Engineer: The target is Gene 42 protein, with this sequence: MPQAKVVLPAPNGLDEELMGLAIYKLNELGTLEGNEIGVYTAERPDNVPEDCPDNMVFLEFRASVIPYLGRR

The starting binder is a nanobody, with this sequence: DVQLVESGGGLVQPGGSLRLSCAASGDVSRINILGWYRQAPGKQRELVATIRRSGTTNYADSVKGRFTISRDNAKNTVYLQMNSLRPEDTAVYYCNATIFLSPTRARFYWGQGTLVTVSS

A model of the two together, with the target as the first chain:
Amino acid sequence: MPQAKVVLPAPNGLDEELMGLAIYKLNELGTLEGNEIGVYTAERPDNVPEDCPDNMVFLEFRASVIPYLGRR
Amino acid sequence: DVQLVESGGGLVQPGGSLRLSCAASGDVSRINILGWYRQAPGKQRELVATIRRSGTTNYADSVKGRFTISRDNAKNTVYLQMNSLRPEDTAVYYCNATIFLSPTRARFYWGQGTLVTVSS
Repeated sequence: MPQAKVVLPAPNGLDEELMGLAIYKLNELGTLEGNEIGVYTAERPDNVPEDCPDNMVFLEFRASVIPYLGRR
Repeated sequence: DVQLVESGGGLVQPGGSLRLSCAASGDVSRINILGWYRQAPGKQRELVATIRRSGTTNYADSVKGRFTISRDNAKNTVYLQMNSLRPEDTAVYYCNATIFLSPTRARFYWGQGTLVTVSS
């Protein structure tokens, strides 16, 4: 099942501001087909700015890009 | 469960204005983020604007300065004021609600859509 994925720095964990940004970025990747967004702890990406703290927590946001069982 | 009902769409000339409304019902106390999306014929659905419970907003670059999202928490209603409308704003506009189900899951709810046509 293909999923759109976005990894974002989460200095305060998951909050409404971060979820709002994740939704914005997921929508840049394609049409969301499902009803849910999953949130996971992610590894630090290789391409972060050098001024990003070494102890920064990253979260990965995943959303389905095809219907969840709804191809009817 | 949350139900969303949009209204306020219609035909308007370029440069005109419209105000869309979306009334939420059901389990509305759990709604974290309300928003508007649109889908033009032959195009992918795209985000237009979001608003948090706190009133904090985000806008797509294509609508900044022309559209304003607002919410009335007492009425559980979100609005989209659309000014300086252009033909490229023609689309079906969908209301969306996002609920945090848990620290690892959020869920979307969608309305049925309301058509906005900007044409001379």

Where do they meet?

Analyst: All structures and effects here come from computation, not from experiment. Numbering is sequential along each chain, with no antibody scheme.

The site combines a helix, a strand and nearby loops. The target's helix offers acidic E16 and E17, then M19, I23, Y24 and N27. The binder's CDR3 loop pairs its backbone with target N35, I37 and V39, while its framework reaches target Y24, N27, T31 and L32. Each step modifies the best design so far, the parent sequence.

Engineer: My colleague thinks T56L with F108H makes the binder hold the target more poorly. Is that true?

Analyst: Yes, predicted binding is far weaker, and the parent sequence stays. Binder T56 rests against target E17, and binder F108 nestles among target I23, L32, N35 and I37. The variant cannot be placed reliably, so its contacts are unknown, and this step alone cannot separate the substitutions.

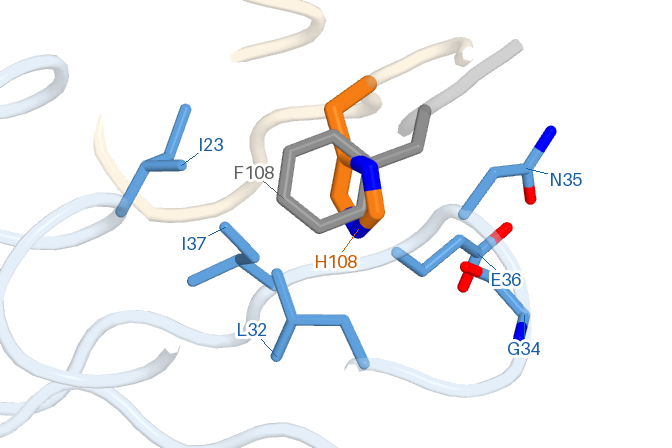
Binder F108H near target I23, L32, N35 and I37, with the old side chain gray, the new one orange and target residues blue. In every panel, a dashed line is a polar contact in that particular model; some don't hold up in repeat predictions, and the text doesn't count them.

Engineer: Will the target be bound less tightly after N32G and R105N?

Analyst: No, about equally tightly in the prediction, so neither is kept. Binder N32 hydrogen-bonds to target E16, and binder R105 forms a salt bridge with target E36. G32 only grazes E16, and N105 brushes the strand from E36 to V39. Neither original interaction appears essential.

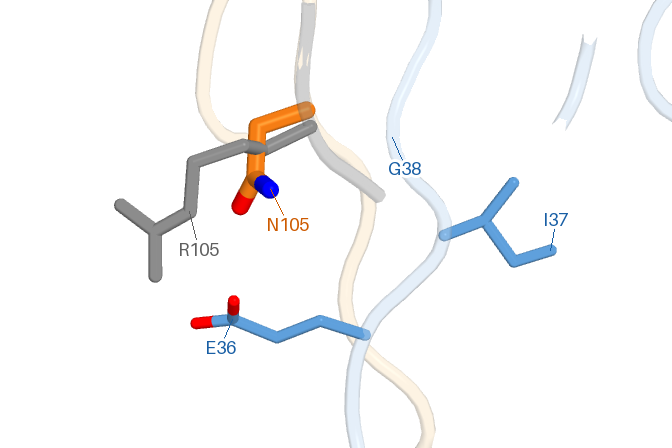
Binder R105N beside target E36, I37 and G38.

Engineer: Suppose F108H is introduced alone. What happens to binding?

Analyst: It is predicted to weaken greatly, and the substitution is dropped. No dependable bound arrangement remains. Histidine is smaller and more polar than phenylalanine, and probably suits the nonpolar patch of target I23, L32 and I37 poorly. This is enough to account for the first step, though it does not clear T56L.

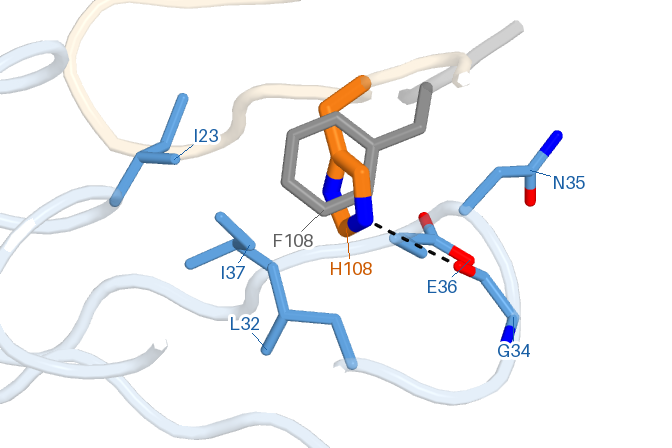
Binder F108H among target I23, L32, N35 and I37.

Engineer: Does the N32S and T98S variant bind more poorly, as my colleague expects?

Analyst: Yes, computed binding is weaker, so the parent sequence stands. In it, binder N32 bonds to target E16 and binder T98 leans on target I23; the variant's placement is uncertain. Since glycine at 32 is tolerated in the earlier pair, I suspect T98S, which removes a methyl group near a nonpolar residue, but it is not isolated.

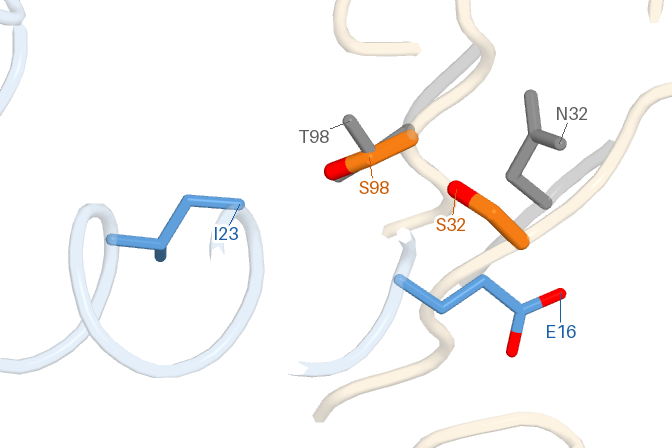
Binder N32S and T98S with target E16 and I23.

Engineer: Will R105Y with F108T loosen the binder's hold?

Analyst: Yes, the predicted loss is large, and both are discarded. With no trustworthy pose, I can only reason from the old contacts. Tyrosine cannot keep the salt bridge to target E36, but that already looks dispensable. More likely, short, polar threonine is a poor replacement for F108 against target I23, L32 and I37.

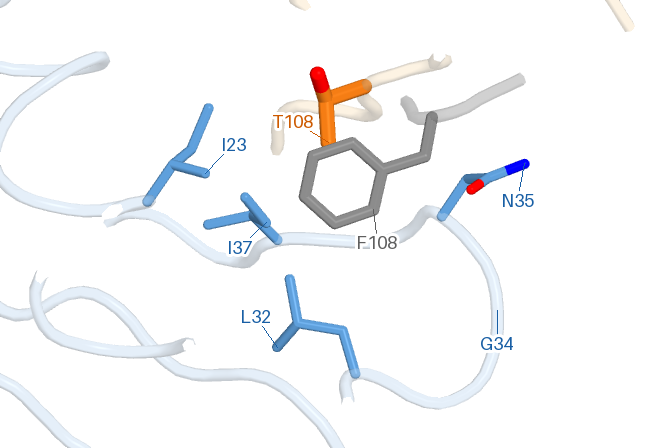
Binder F108T near target I23, L32, N35 and I37.

Engineer: Suppose the binder gets N58I. What follows?

Analyst: Binding is predicted to improve, and this becomes the parent sequence. Binder N58, in CDR2, has no consistent partner, whereas I58 lies against target Y24. A branched hydrocarbon on an aromatic ring plausibly buries more nonpolar surface. The gain comes even though binder R52 loses its salt bridge to target E17 and its hydrogen bond to that residue's backbone.

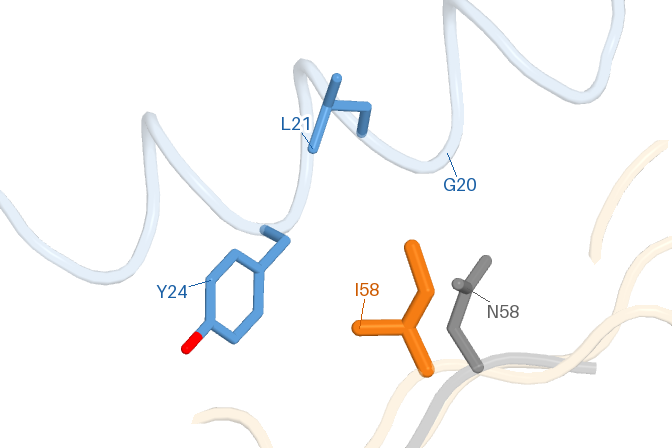
Binder N58I beside target G20, L21 and Y24.

Engineer: My colleague expects R52K with I58W to bind more poorly than this parent sequence. Do you agree?

Analyst: Yes, far more poorly by prediction, so R52 and I58 stay. Binder R52 lies along target E16 and E17, and I58 meets target Y24. The variant finds no convincing position. Tryptophan may be too bulky beside Y24, or lysine may fit differently despite keeping the charge.

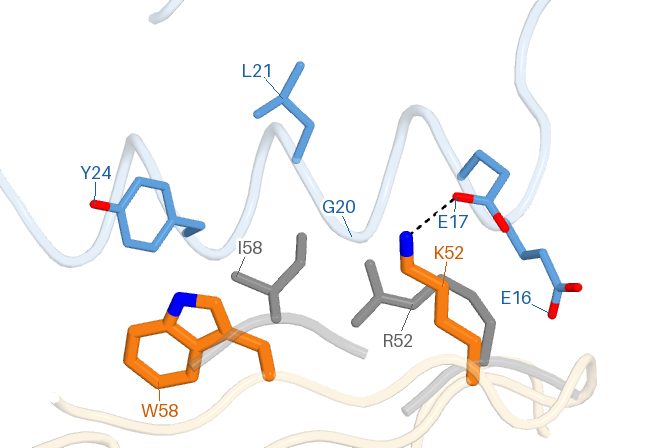
Binder R52K and I58W with target E16, E17, G20, L21 and Y24.

Engineer: Is the target held less tightly after I33T and I58S?

Analyst: Yes, much less tightly in the model, and neither carries forward. The binder's I33 covers target M19, as its I58 covers target Y24. Both become smaller hydroxyl-bearing residues, and the complex is no longer well defined. Lost hydrophobic contact at either site could be responsible.

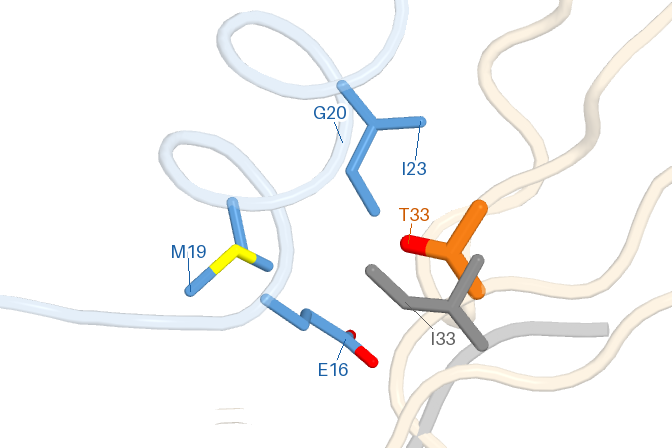
Binder I33T near target E16, M19, G20 and I23.

Engineer: What would Y59I do to binding?

Analyst: Little change is predicted, and the parent sequence keeps Y59. That binder tyrosine only skims target Y24, and I59 makes no lasting contact. Unlike its neighbor at 58, this position seems peripheral.

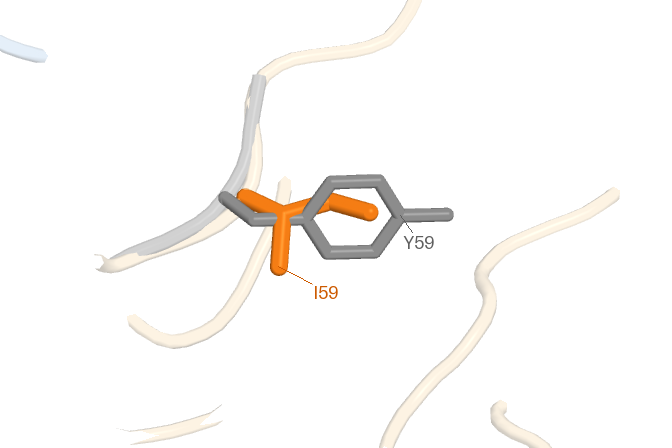
Binder Y59I, with no target residue close enough to draw.

Engineer: Is it true, as my colleague thinks, that S54N with R107H binds more poorly?

Analyst: Yes, predicted binding falls, and the pair is set aside. Binder S54 hydrogen-bonds to target E17, whereas N54 merely brushes E16, and binder T56 also loses its hold on E17. Binder H107 still lies against target N35 and E36 but lacks the arginine's salt bridge to E36. New hydrogen bonds to target N35, from binder H107 and W110, apparently do not compensate. Either substitution could carry the cost.

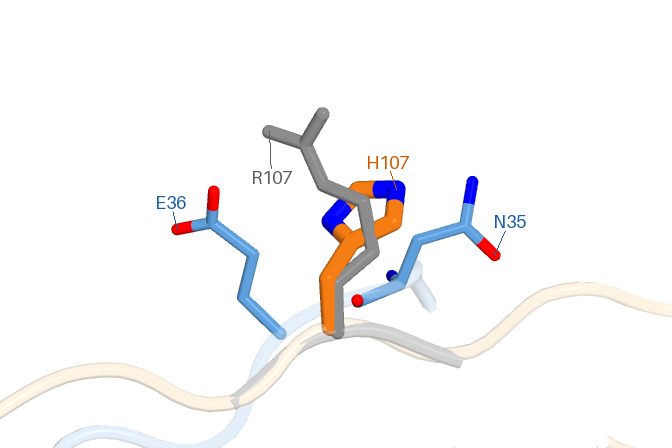
Binder R107H beside target N35 and E36.

Engineer: Will binding be looser after F100H?

Analyst: Yes, it is computed to be far looser, so F100H is rejected. Binder F100, in CDR3, spreads over target L14, D15, E16 and M19 at the start of the helix. Histidine leaves no reliable pose. Despite the nearby acids, this position seems to need a nonpolar partner for L14 and M19.

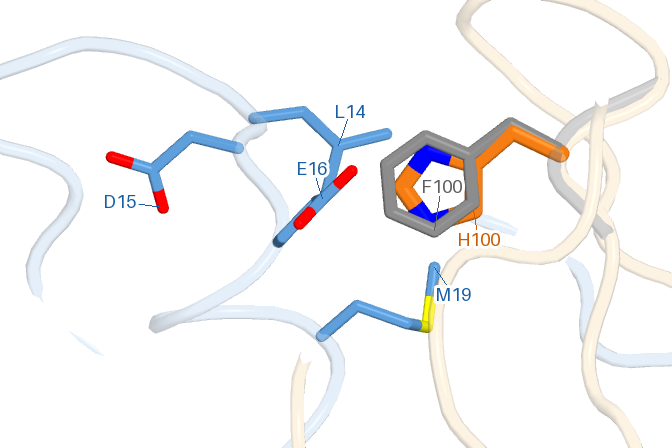
Binder F100H with target L14, D15, E16 and M19.

Engineer: Suppose N32F and R107L go in together. What happens?

Analyst: Binding is expected to weaken sharply, and the parent sequence is unchanged. Phenylalanine cannot reproduce binder N32's side-chain hydrogen bonding at target E16, and leucine cannot make R107's salt bridge to target E36. Placing greasy groups beside acids may be costly, but the variant's contacts are unresolved, as is each substitution's share.

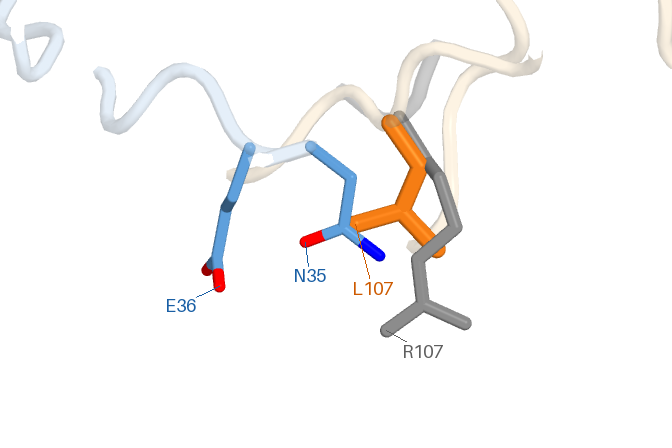
Binder R107L next to target N35 and E36.

Engineer: My colleague suspects I33K with T104V weakens binding. Does it?

Analyst: Yes, severely in the prediction, and both are left behind. No credible pose emerges. Binder T104 bonds to target V39 through its backbone, which valine could in principle preserve. I33K is the likelier cause, since it puts a charge where isoleucine meets target M19, though the pair cannot prove that.

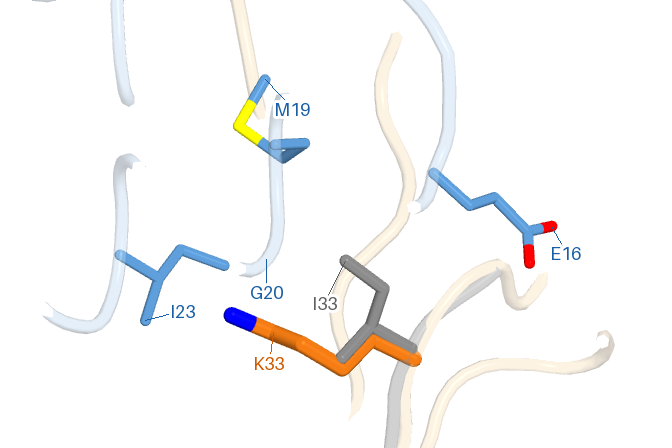
Binder I33K, laid onto the earlier design's pose, near target E16, M19, G20 and I23.

Engineer: Will the target be bound less tightly after Y59A and F100Y?

Analyst: Yes, modelled binding is far weaker, so neither is adopted. The variant has no settled placement. Binder Y59 hardly reaches target Y24 and tolerates isoleucine, which points toward F100Y and its added hydroxyl near target L14 and M19. Still, alanine at 59 could disturb the binder itself.

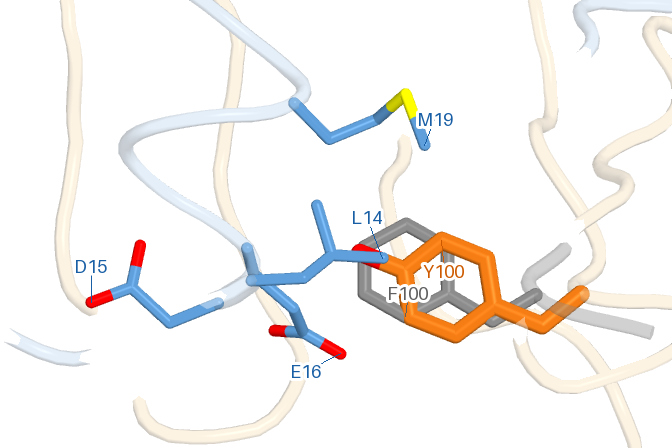
Binder F100Y among target L14, D15, E16 and M19.

Engineer: Suppose S29D and F100I are introduced. How does binding respond?

Analyst: It improves in the prediction, and both join the parent sequence. Binder position 29 has no regular target contact before or after. I100 keeps target E16 and M19, while the ring's contacts with L14 and D15 drop away here. A compact hydrophobic side chain may fit better, but the contacts alone do not explain the gain, and D29 could contribute indirectly.

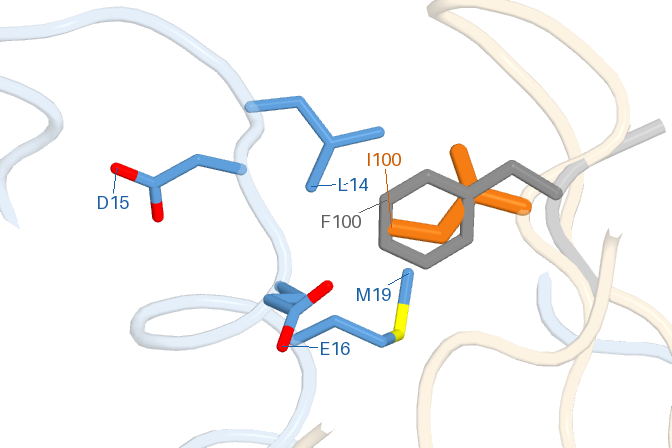
Binder F100I beside target L14, D15, E16 and M19.

Engineer: Is P103Y with T104F a poorer binder, as my colleague believes?

Analyst: Yes, its predicted binding is weaker, and it is not retained. Binder P103 lightly touches target L14 and V39, while Y103 has no stable contact. F104 keeps the backbone bond to target V39 and adds packing against it. Losing proline's restraint on the loop may outweigh that addition, although the bulky phenylalanine could also be at fault.

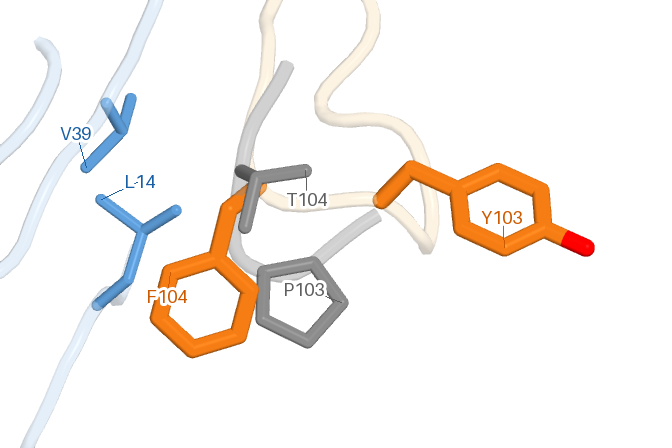
Binder T104F and P103Y with target L14 and V39.

Engineer: Will R52T with F108L leave the target less tightly bound?

Analyst: No, more tightly by prediction, and both enter the parent sequence. Going into this step, binder R52 contacts target E16, E17 and G20 and again has its salt bridge to E17. T52 stays against E16 and hydrogen-bonds to E17. Binder L108 keeps the backbone bond and packing with target N35 but gives up I23, L32 and I37.

So the ring's wider contacts are not indispensable, at least alongside T52. Histidine and threonine at 108 may suffer more from polarity than from size. Neither substitution can take the credit alone.

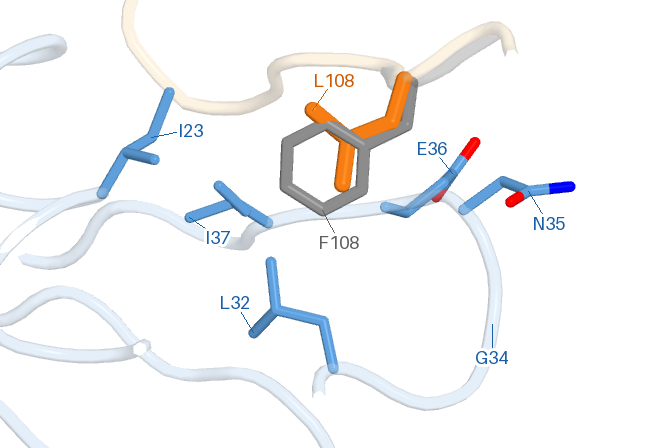
Binder F108L near target I23, L32, N35 and I37.

Engineer: What would happen with I100L and L108W?

Analyst: Binding is predicted to weaken greatly, so I100 and L108 remain. In this parent sequence, I100 reaches target L14, E16 and M19, whereas L100 meets only M19. Binder W108 keeps its N35 contacts, adds target L32 and I37, and hydrogen-bonds to the backbone of G34, but binder W110 loses its bond to N35. Altered branching at 100 or crowding at 108 could explain the drop. Extra contacts at one position do not guarantee a better interface.

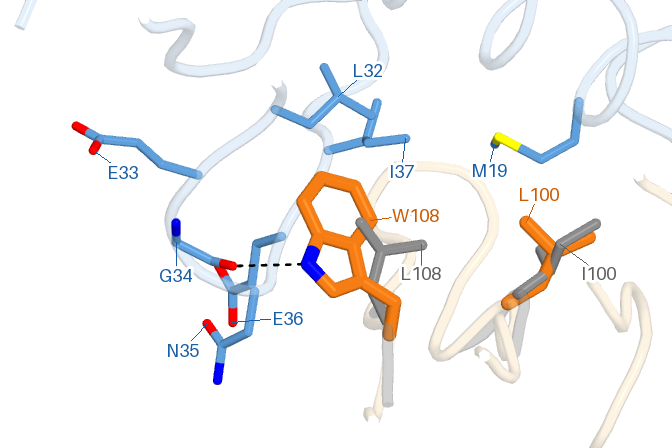
Binder L108W and I100L with target M19, L32, G34, N35 and I37.

Engineer: Which design is best overall?

Analyst: The one carrying S29D, R52T, N58I, F100I and F108L. Its predicted binding is far better than the starting binder's, and its interface is modelled with confidence. Its sequence is: DVQLVESGGGLVQPGGSLRLSCAASGDVDRINILGWYRQAPGKQRELVATITRSGTTIYADSVKGRFTISRDNAKNTVYLQMNSLRPEDTAVYYCNATIILSPTRARLYWGQGTLVTVSS

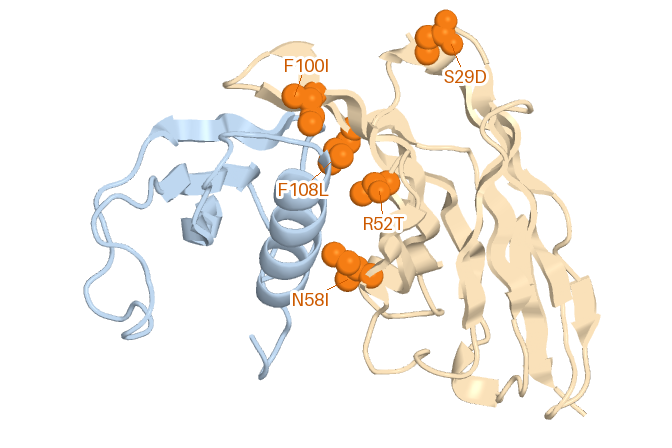
The whole final complex, with the target pale blue, the binder pale orange and side chains that differ from the start as orange spheres.

Engineer: What does this target want from a binder?

Analyst: The predictions favor nonpolar cover along the target's helix: binder I33 and I100 on M19, T98 on I23, and L47 and I58 on Y24. Only I58's benefit is isolated. At target E17, the favored design offers small hydrogen-bonding side chains from binder T52, S54 and T56.

They also favor a CDR3 whose backbone at 104, 106 and 108 pairs with target V39, I37 and N35, with binder R107 bridging to target E36 and leucine or phenylalanine at 108. Framework Y37, Q44, R45 and W110 add hydrogen bonds to target N27, T31, L32 and N35, though no step probes them. Binder positions 32, 59 and 105 tolerate some change.

The predictions argue most directly against histidine at 100 or 108. Paired substitutions also caution against other polar residues there, polar residues at 33, serine at 58, tryptophan at 58 or 108, leucine at 100, and replacing P103 or R107. At the nonpolar patches, hydrophobic side chains of moderate size and suitable shape fare best.